Residue replacements in a minibinder against a WxcM-like protein

The starting design was an 89-residue minibinder that lay against a WxcM-like domain-containing protein from Sphingobacterium, using a strand, a helix and its C-terminal tail. All structures and effects on binding described here came from computer prediction, not from laboratory measurement.

Target sequence: MRIEINFIEGGESIDARGSIKYVNSFDMTKIKRFYIISNADTEMIRGWRGHKIEERWFYVISGEFELDIVKIDDWDLCDRNLDVNRYQLKAEDNRIVHLPCGYATAFRALKKDSKLLVYSNFGLDHAKNDDYVWPIDYFVKKRYVKS

Starting binder sequence: NSVEYDEKEGILTIEVETSKGAIFRAIHKSNEGEDTVDFEQTSFEQITPDEDETEEEYEENEREAIGLENKLKRAFLKKLGGKKYIPFN

Predicted starting complex, target first:
């Protein structure tokens, strides 16, 4: 199954006052909420959590994260042998990572004080009906991809 | 099948029985903010041991149980009054 993750590249302006990072190509018309994640340590793994309809956009504010994703084909009887794709997301990449609907994710911080900004196209009322979880060791097939 | 929420301890317990009689238990810890709550699954395990169960049979039961557990969890969250659920990635 083809992975449909895509990257929206940012820019930066630097002068004597400091710097401004921006992602001007990010279309925010669908965004309904955002949140910022700081894991307690570099061993904490958040996942597996998936959304059948909700889309997410990730931006690393500081540090580095390891993100594993799985395209879910059967939301009722999900096969544990689905392909797992791994990305390293770094603050210096300065880009939005768009994850379409239909994926499960697991991630962990690779550096102390890493912070991940997440945008979503779902408001709080809709999220209650679109939350799916699997045990952290459920997907056993790993495949590395560069990000 | 059962759904029990101990709000004082912040523990949501969901137990499901598969079509073949295997019973699985999911434990979720609640993470509460001022007017929000999220649930983090901290364990998921079969509680009806079967020494004759093959790995393939276990995996089929596990797959079914996860689907059932997710369905019950979503129904519970839909009934959760007053507080806003925020699924954290």
């Amino acid at each position: 199954m083809r992975i449909e993750i895509n990257f929206i590249e940012g820019g930066e302006s630097i002068d004597a006052r400091g710097s401004i990072k921006y992602v001007n190509s990010f279309d925010m018309t669908k965004i309904k909420r955002f949140y910022i994640i700081s894991n307690a340590d570099t061993e904490m793994i958040r996942g597996w959590r998936g959304h059948k309809i909700e889309e997410r956009w990730f931006y690393v504010i500081s540090g580095e994260f390891e993100l594993d994703i799985v395209k879910i084909d059967d939301w009722d009887l999900c096969d544990r042998n689905l392909d797992v794709n791994r990305y390293q997301l770094k603050a210096e990449d300065n880009r939005i990572v768009h994850l379409p609907c239909g994926y499960a994710t697991a991630f962990r911080a690779l550096k102390k004080d890493s912070k991940l900004l997440v945008y979503s196209n779902f408001g709080l009322d809709h999220a209650k009906n679109d939350d799916y979880v699997w045990p952290i060791d459920y997907f056993v097939k790993k495949r590395y991809v560069k990000s | 099948n059962s759904v029990e929420y101990d709000e004082k301890e912040g523990i949501l317990t969901i137990e499901v029985e598969t079509s073949k009689g295997a019973i699985f238990r999911a434990i979720h810890k609640s993470n509460e903010g001022e007017d929000t709550v999220d649930f983090e699954q901290t364990s998921f395990e079969q509680i009806t041991p079967d020494e004759d169960e093959t790995e393939e049979e276990y995996e089929e039961n596990e797959r079914e149980a996860i689907g059932l557990e997710n369905k019950l969890k979503r129904a519970f969250l839909k009934k959760l009054g007053g507080k806003k659920y925020i699924p954290f990635n």

On the binder's fourth strand, Asp38 formed a salt bridge with target Arg49. Along its helix, Glu62 paired with target Arg80, Ile66 rested on target Trp134, Pro135 and Tyr138, and Asn70 and Arg74 met target Tyr132. The tail ran past target Leu124 and Ala127 and ended beside target Arg56 and Phe107. Each trial was made from, and compared with, the best design so far, called the parent sequence. Replacements always refer to the binder.

Trial 1 was Gln41Met + Gly67Ala + Lys79Asn. Strand residue Gln41 lay on target Val133, helix residue Gly67 grazed target Asp76, and loop residue Lys79 had no lasting contact. Predicted affinity rose sharply, and this became the parent sequence. Met41 reached target Pro135 as well as Val133, while the tail gained backbone hydrogen bonds to target Arg33 and Tyr35. Methionine plausibly suited the nonpolar patch, and alanine may have steadied the helix, but their effects were not separated.

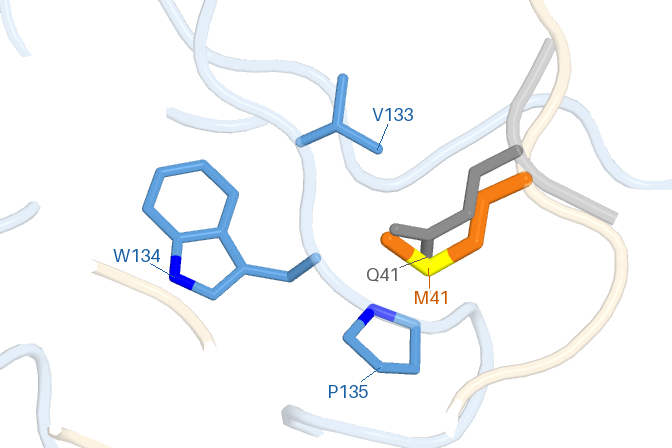
Gln41Met beside target Val133, Trp134 and Pro135, with the old side chain in gray, the new one in orange and target residues in blue. These views use one predicted model apiece and draw its polar contacts as dashes; only those that persist from model to model count as bonds in the text.

Trial 2 combined Ala22Leu + His28Phe + Lys84Leu. Ala22 and His28, on the third strand, had no steady partner on the target, and Lys84 in the tail brushed target Leu124 and Asp125. The variant was predicted to bind much more weakly. It could not be placed reliably on the target, so no contacts were available to explain the loss or single out a replacement.

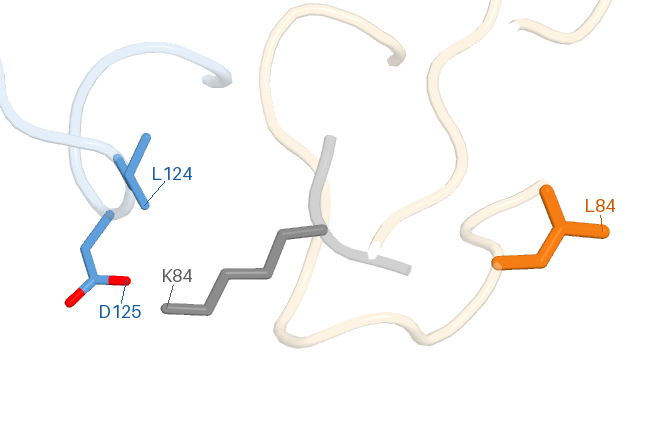
Lys84Leu near target Leu124 and Asp125, with the variant superimposed on the earlier design's pose.

Trial 3, Lys8Glu + Pro49Glu, changed loop residues that did not engage the target. Computed binding stayed about level, and the parent sequence was kept. Neither glutamate found a partner, which probably explains the tolerance, although binder Pro87 lost its backbone hydrogen bond to target Arg33.

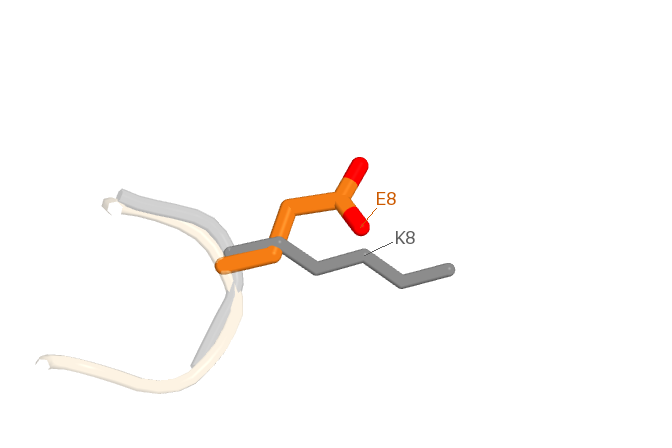
Lys8Glu, with no target residue near enough to be drawn.

Trial 4 was Asp50Leu + Arg74Val. Loop residue Asp50 made no regular contact, whereas Arg74 lay against target Asn129 and Tyr132 and hydrogen-bonded to the backbone of target Asp131. The result was a large predicted loss. Val74 only skimmed target Lys128, Asn129 and Asp131, and Leu50 remained unengaged. Valine has neither the reach nor the hydrogen-bond donors of arginine, making it the likelier cause.

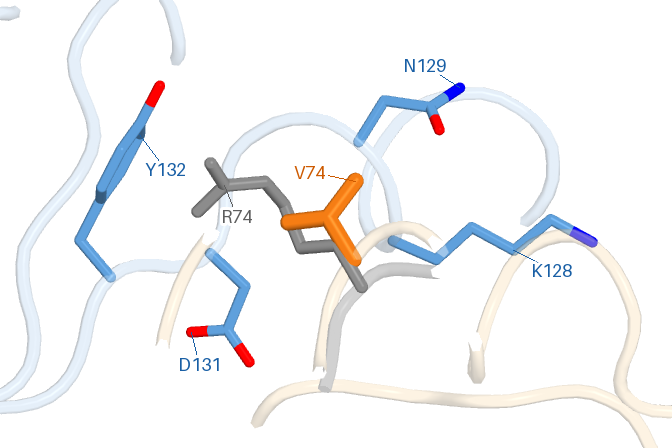
Arg74Val with target Lys128, Asn129, Asp131 and Tyr132.

Trial 5 introduced Ile66Tyr + Pro87Phe. Ile66 sat on target Trp134, Pro135 and Tyr138; Pro87 nestled against target Arg49, Ala127 and Asp131, with its backbone bonded to target Arg33. Predicted affinity fell steeply. Tyr66 kept the same neighbors, but Phe87 made only glancing contact with target Tyr35 and Arg49, and binder Asn89 lost hydrogen bonds to target Tyr35 and Thr105. Removing the compact, rigid proline may have unseated the tail, though the tyrosine could also have contributed.

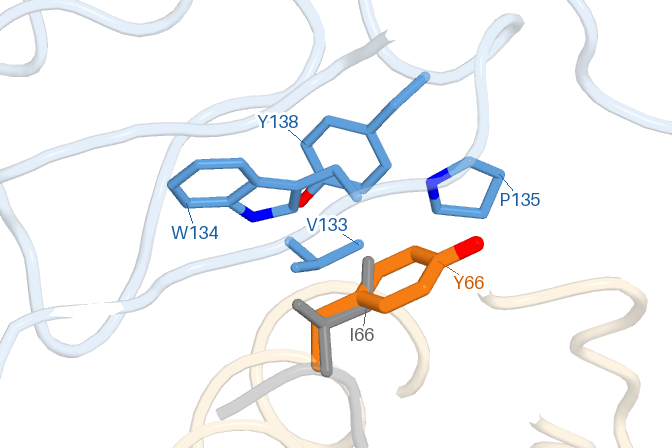
Ile66Tyr with target Val133, Trp134, Pro135 and Tyr138.

Trial 6 altered the helix with Glu55Asn + Arg63Lys + Lys73Trp. Glu55 touched target Tyr144, Arg63 lay along target Leu77, Cys78 and Asp79, and Lys73 paired with target Asp131 close to the like charge of target Arg49. Predicted affinity was essentially unchanged, and nothing was carried forward. Asn55 grazed target Val145, Lys63 retained target Leu77 and Cys78, and Trp73 hydrogen-bonded to target Asp131 while leaning on target Val133. New packing and relief of repulsion may have offset the missing salt bridge.

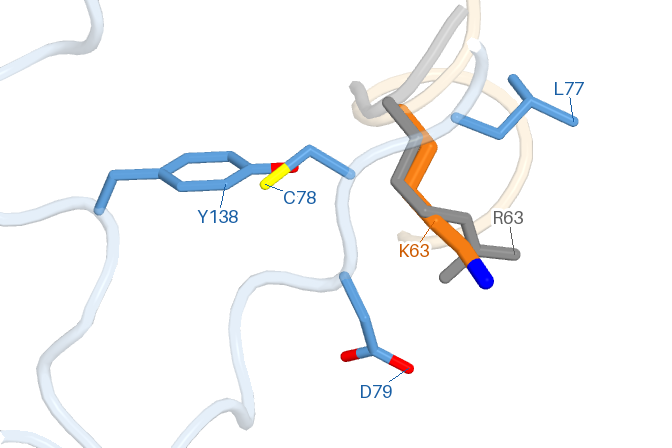
Arg63Lys with target Leu77, Cys78, Asp79 and Tyr138.

Trial 7 was Arg74Asp + Asn89Thr. Arg74 engaged target Asn129, Asp131 and Tyr132, while the terminal Asn89 hydrogen-bonded to target Tyr35, Arg56 and Thr105 and touched target Phe107. Computed binding went down. Asp74 kept only target Asn129, and Thr89 bonded to target Arg49, His51 and Arg56 as the tail's contacts shifted. A short acid near target Asp131 was probably a poor substitute for arginine, consistent with trial 4, although neither trial changed position 74 alone.

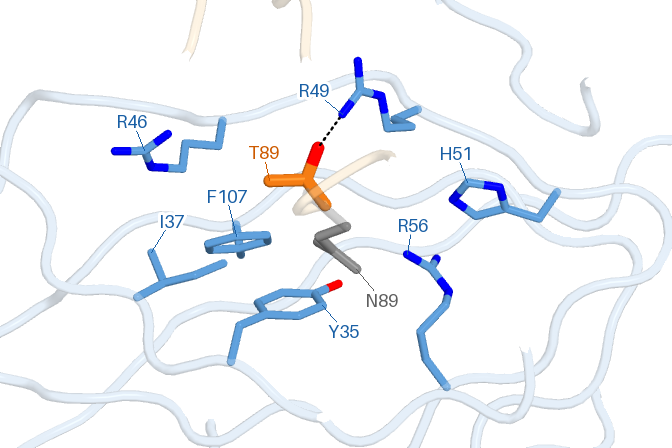
Asn89Thr among target Tyr35, Ile37, Arg46, Arg49, His51, Arg56 and Phe107.

Trial 8, Asp50Asn + Glu51Gln, turned neighboring loop acids into amides. Only Glu51 had reached the target, faintly, at Ser147. There was no clear predicted gain or loss, so the parent sequence stood. Neither amide held a contact, suggesting that these charges mattered little to the interface.

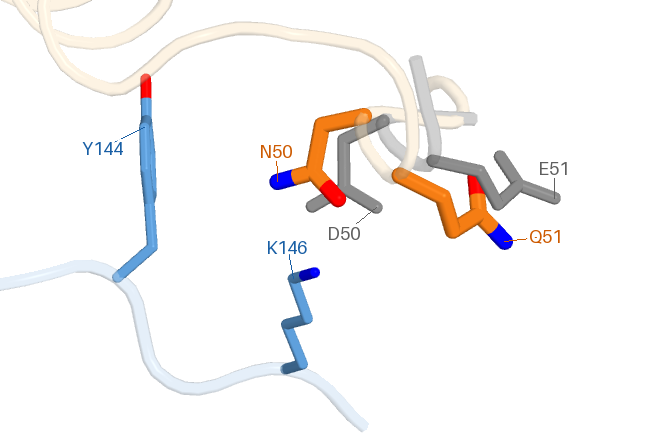
Asp50Asn + Glu51Gln with target Tyr144 and Lys146.

Trial 9 paired Lys78Ser + Asn89Ala. Loop residue Lys78 brushed target Lys128, and Asn89 sat among target Tyr35, Arg56, Thr105 and Phe107. The variant was predicted to bind about as tightly as the parent sequence and was not adopted. Ser78 lightly met target Asn129. Ala89 still touched target Phe107 and bonded through its backbone to target Tyr35 and Arg56, so the main chain apparently supplied much of the attachment there.

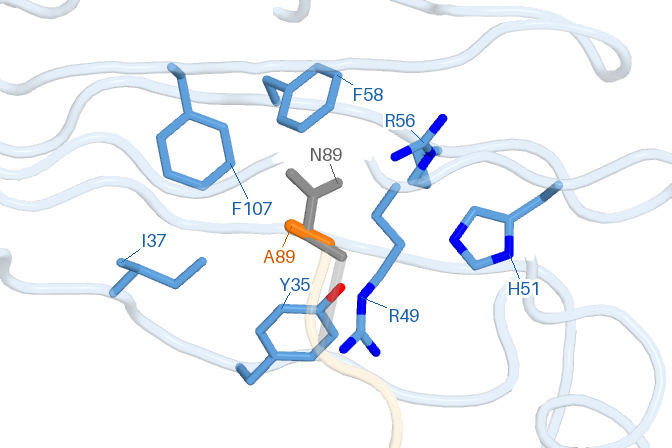
Asn89Ala among target Tyr35, Ile37, Arg49, His51, Arg56, Phe58 and Phe107.

Trial 10 was Ala67Arg + Ile86Pro + Asn89Tyr. Ala67 just reached target Asp76, Ile86 in the tail rested on target Leu124, and Asn89 occupied its site by target Arg56 and Phe107. This combination was expected to reduce affinity. Yet Arg67 pressed against target Asp76, Pro86 kept target Leu124, and Tyr89 spread over target Ile37, Arg46, Arg49 and Phe107. These contacts did not explain the loss; touching more of a target need not improve a design.

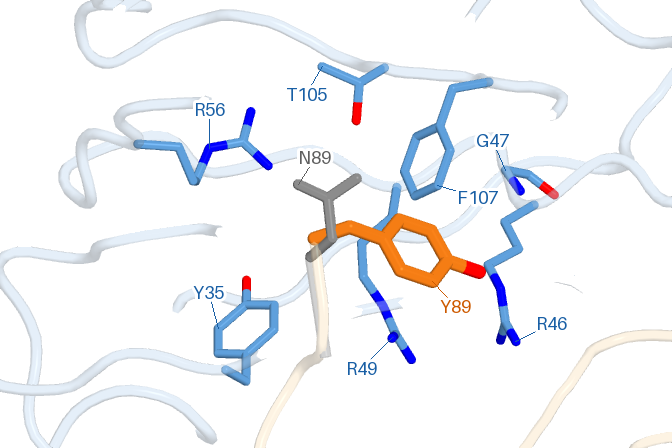
Asn89Tyr among target Tyr35, Arg46, Gly47, Arg49, Arg56, Thr105 and Phe107.

Trial 11 made Glu62Trp + Pro87Gly. Glu62 formed a salt bridge with target Arg80 and touched target Tyr138, while Pro87 met target Arg33, Arg49, Ala127 and Asp131. Computed binding went down markedly. Trp62 lay on target Arg80, Pro135 and Tyr138 without the charge pairing, and Gly87 scarcely reached target Arg33 and Tyr35. As in trial 5, binder Asn89 lost its backbone bond to target Tyr35. A loosened tail, the lost salt bridge or both could have been responsible.

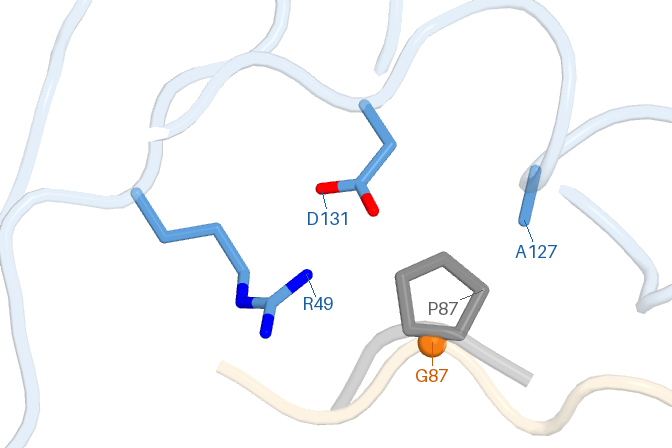
Pro87Gly with target Arg49, Ala127 and Asp131.

Trial 12 was Phe39Tyr + Glu53Arg + Glu59Gln. Strand residue Phe39 grazed target Arg49, loop residue Glu53 had no partner, and helix residue Glu59 leaned on target Arg80. Predicted affinity fell. Tyr39 and Arg53 gained no contacts, while Gln59 added a hydrogen bond to target Asn81, and binder Phe88 slipped off target Tyr35. That slip, or the removal of negative charge beside target Arg80, may have outweighed the new bond.

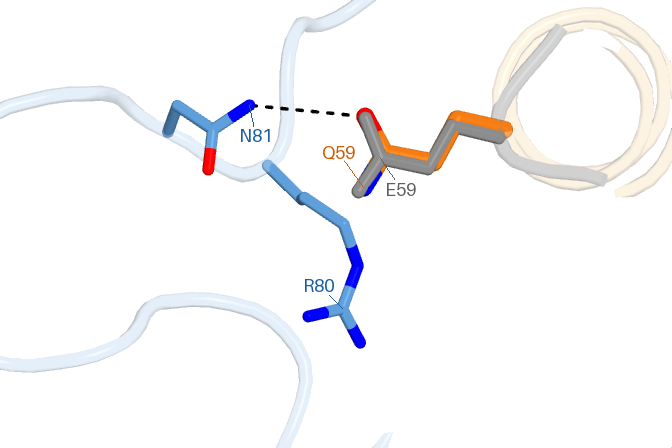
Glu59Gln with target Arg80 and Asn81.

Trial 13 combined Asp38Glu + Glu59Met + Asn70Arg. Asp38 paired with target Arg49, Glu59 touched target Arg80, and Asn70 lay on target Tyr132 while bonding to the backbone of target Val133. The outcome was a predicted loss. Glu38 preserved the salt bridge, but Met59 left the target and Arg70 bonded instead to the backbone of target Trp75. Binder Ile66 also came away from target Trp134 and Pro135, so the long arginine may have displaced the helix.

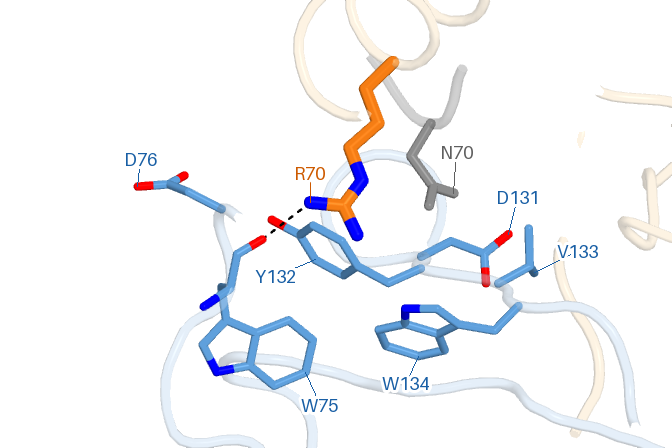
Asn70Arg with target Trp75, Asp76, Asp131, Tyr132, Val133 and Trp134.

Trial 14 was Ile66Asn + Lys78Val. Ile66 covered target Trp134, Pro135 and Tyr138, and Lys78 skimmed target Lys128. This variant was predicted to bind more weakly. Asn66 hydrogen-bonded to target Trp134 and the backbone of target Val133 but gave up target Pro135 and Tyr138, while Val78 stayed peripheral. On this patch of rings, polar bonds probably could not make up for hydrophobic packing.

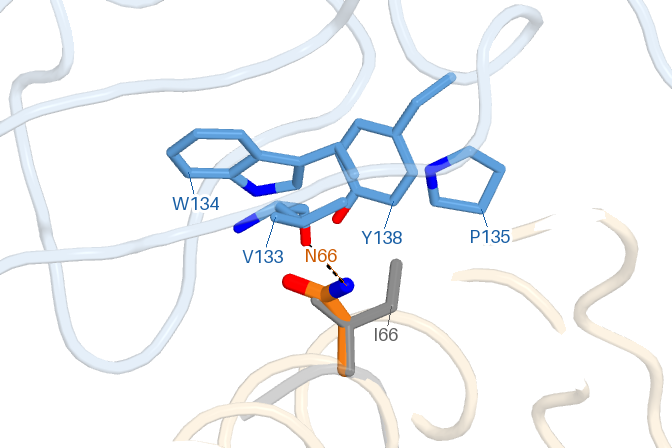
Ile66Asn with target Val133, Trp134, Pro135 and Tyr138.

Trial 15 introduced His28Phe + Glu69His, on the third strand and the helix respectively. Neither original residue had a lasting target contact. Predicted affinity rose, and both replacements entered the parent sequence. Phe28 and His69 both settled on target Val133, while binder Met41 exchanged that residue for target Trp134. Fuller burial of this nonpolar stretch was a likely reason. His28Phe had also been part of trial 2, showing that a losing combination does not rule out each of its members.

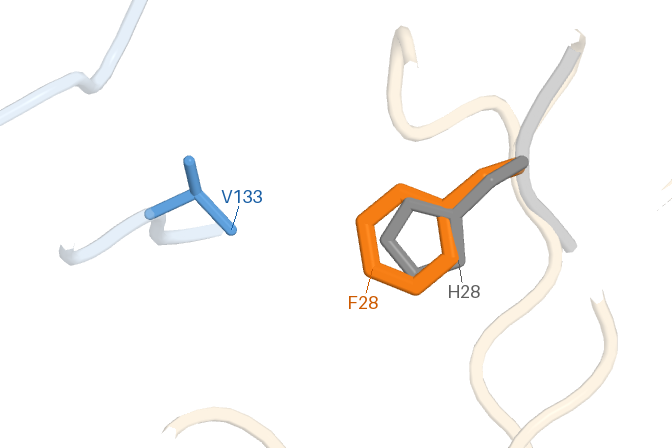
His28Phe with target Val133.

Trial 16 was Leu77Trp + Asn89Asp. The binder's loop residue Leu77 brushed target Lys128 and Asp131, and in this parent sequence Asn89 hydrogen-bonded to target Tyr35, His51 and Arg56. The pair was expected to enhance affinity and was kept. Asp89 retained bonds to target Tyr35 and His51 and formed a salt bridge with target Arg56, while binder Lys84 gained one with target Asp125. Trp77 had no stable target contact. Charge pairing at the terminus was the most direct explanation, although an indirect effect of the tryptophan could not be excluded.

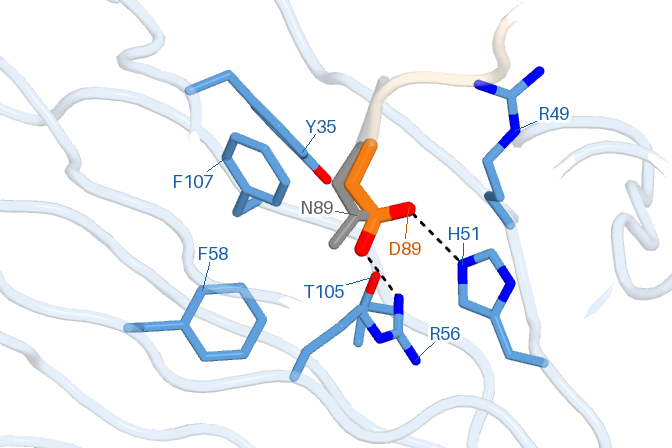
Asn89Asp among target Tyr35, Arg49, His51, Arg56, Phe58, Thr105 and Phe107.

The best design overall came from trial 16 and carried His28Phe + Gln41Met + Gly67Ala + Glu69His + Leu77Trp + Lys79Asn + Asn89Asp. It was predicted to bind far more tightly than the starting design, with a confidently modelled interface.

Final binder sequence: NSVEYDEKEGILTIEVETSKGAIFRAIFKSNEGEDTVDFEMTSFEQITPDEDETEEEYEENEREAIALHNKLKRAFWKNLGGKKYIPFD

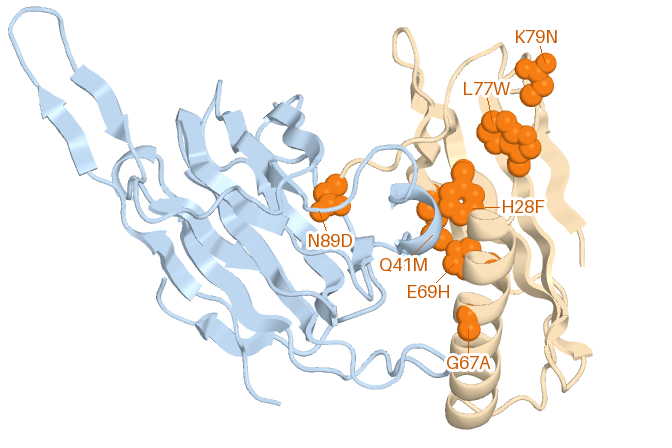
The whole final complex, with the target in pale blue, the binder in pale orange and side chains that differ from the start as orange spheres.

Because replacements always came in groups, the preferences of single positions remain inferences. The predictions favored nonpolar or aromatic cover over target Val133, Trp134, Pro135 and Tyr138, supplied by binder Phe28, Met41, Phe44, Ile66 and His69. Around that patch they favored matched polar groups: an acid at binder position 38 for target Arg49, glutamates at 59 and 62 near target Arg80, a compact amide at 70 for the backbone of target Val133, and a long arginine at 74 reaching target Asn129 to Tyr132. In the binder's tail they favored proline at 87 and a small residue at 89 with its backbone available for hydrogen bonding, preferably aspartate facing target Arg56.

The binder changes to avoid, by the same predictions, were shortening Arg74, exchanging Pro87 for a bulky or flexible residue, putting asparagine or tyrosine at 66, lengthening Asn70 to arginine, and removing the acids that faced target Arg80.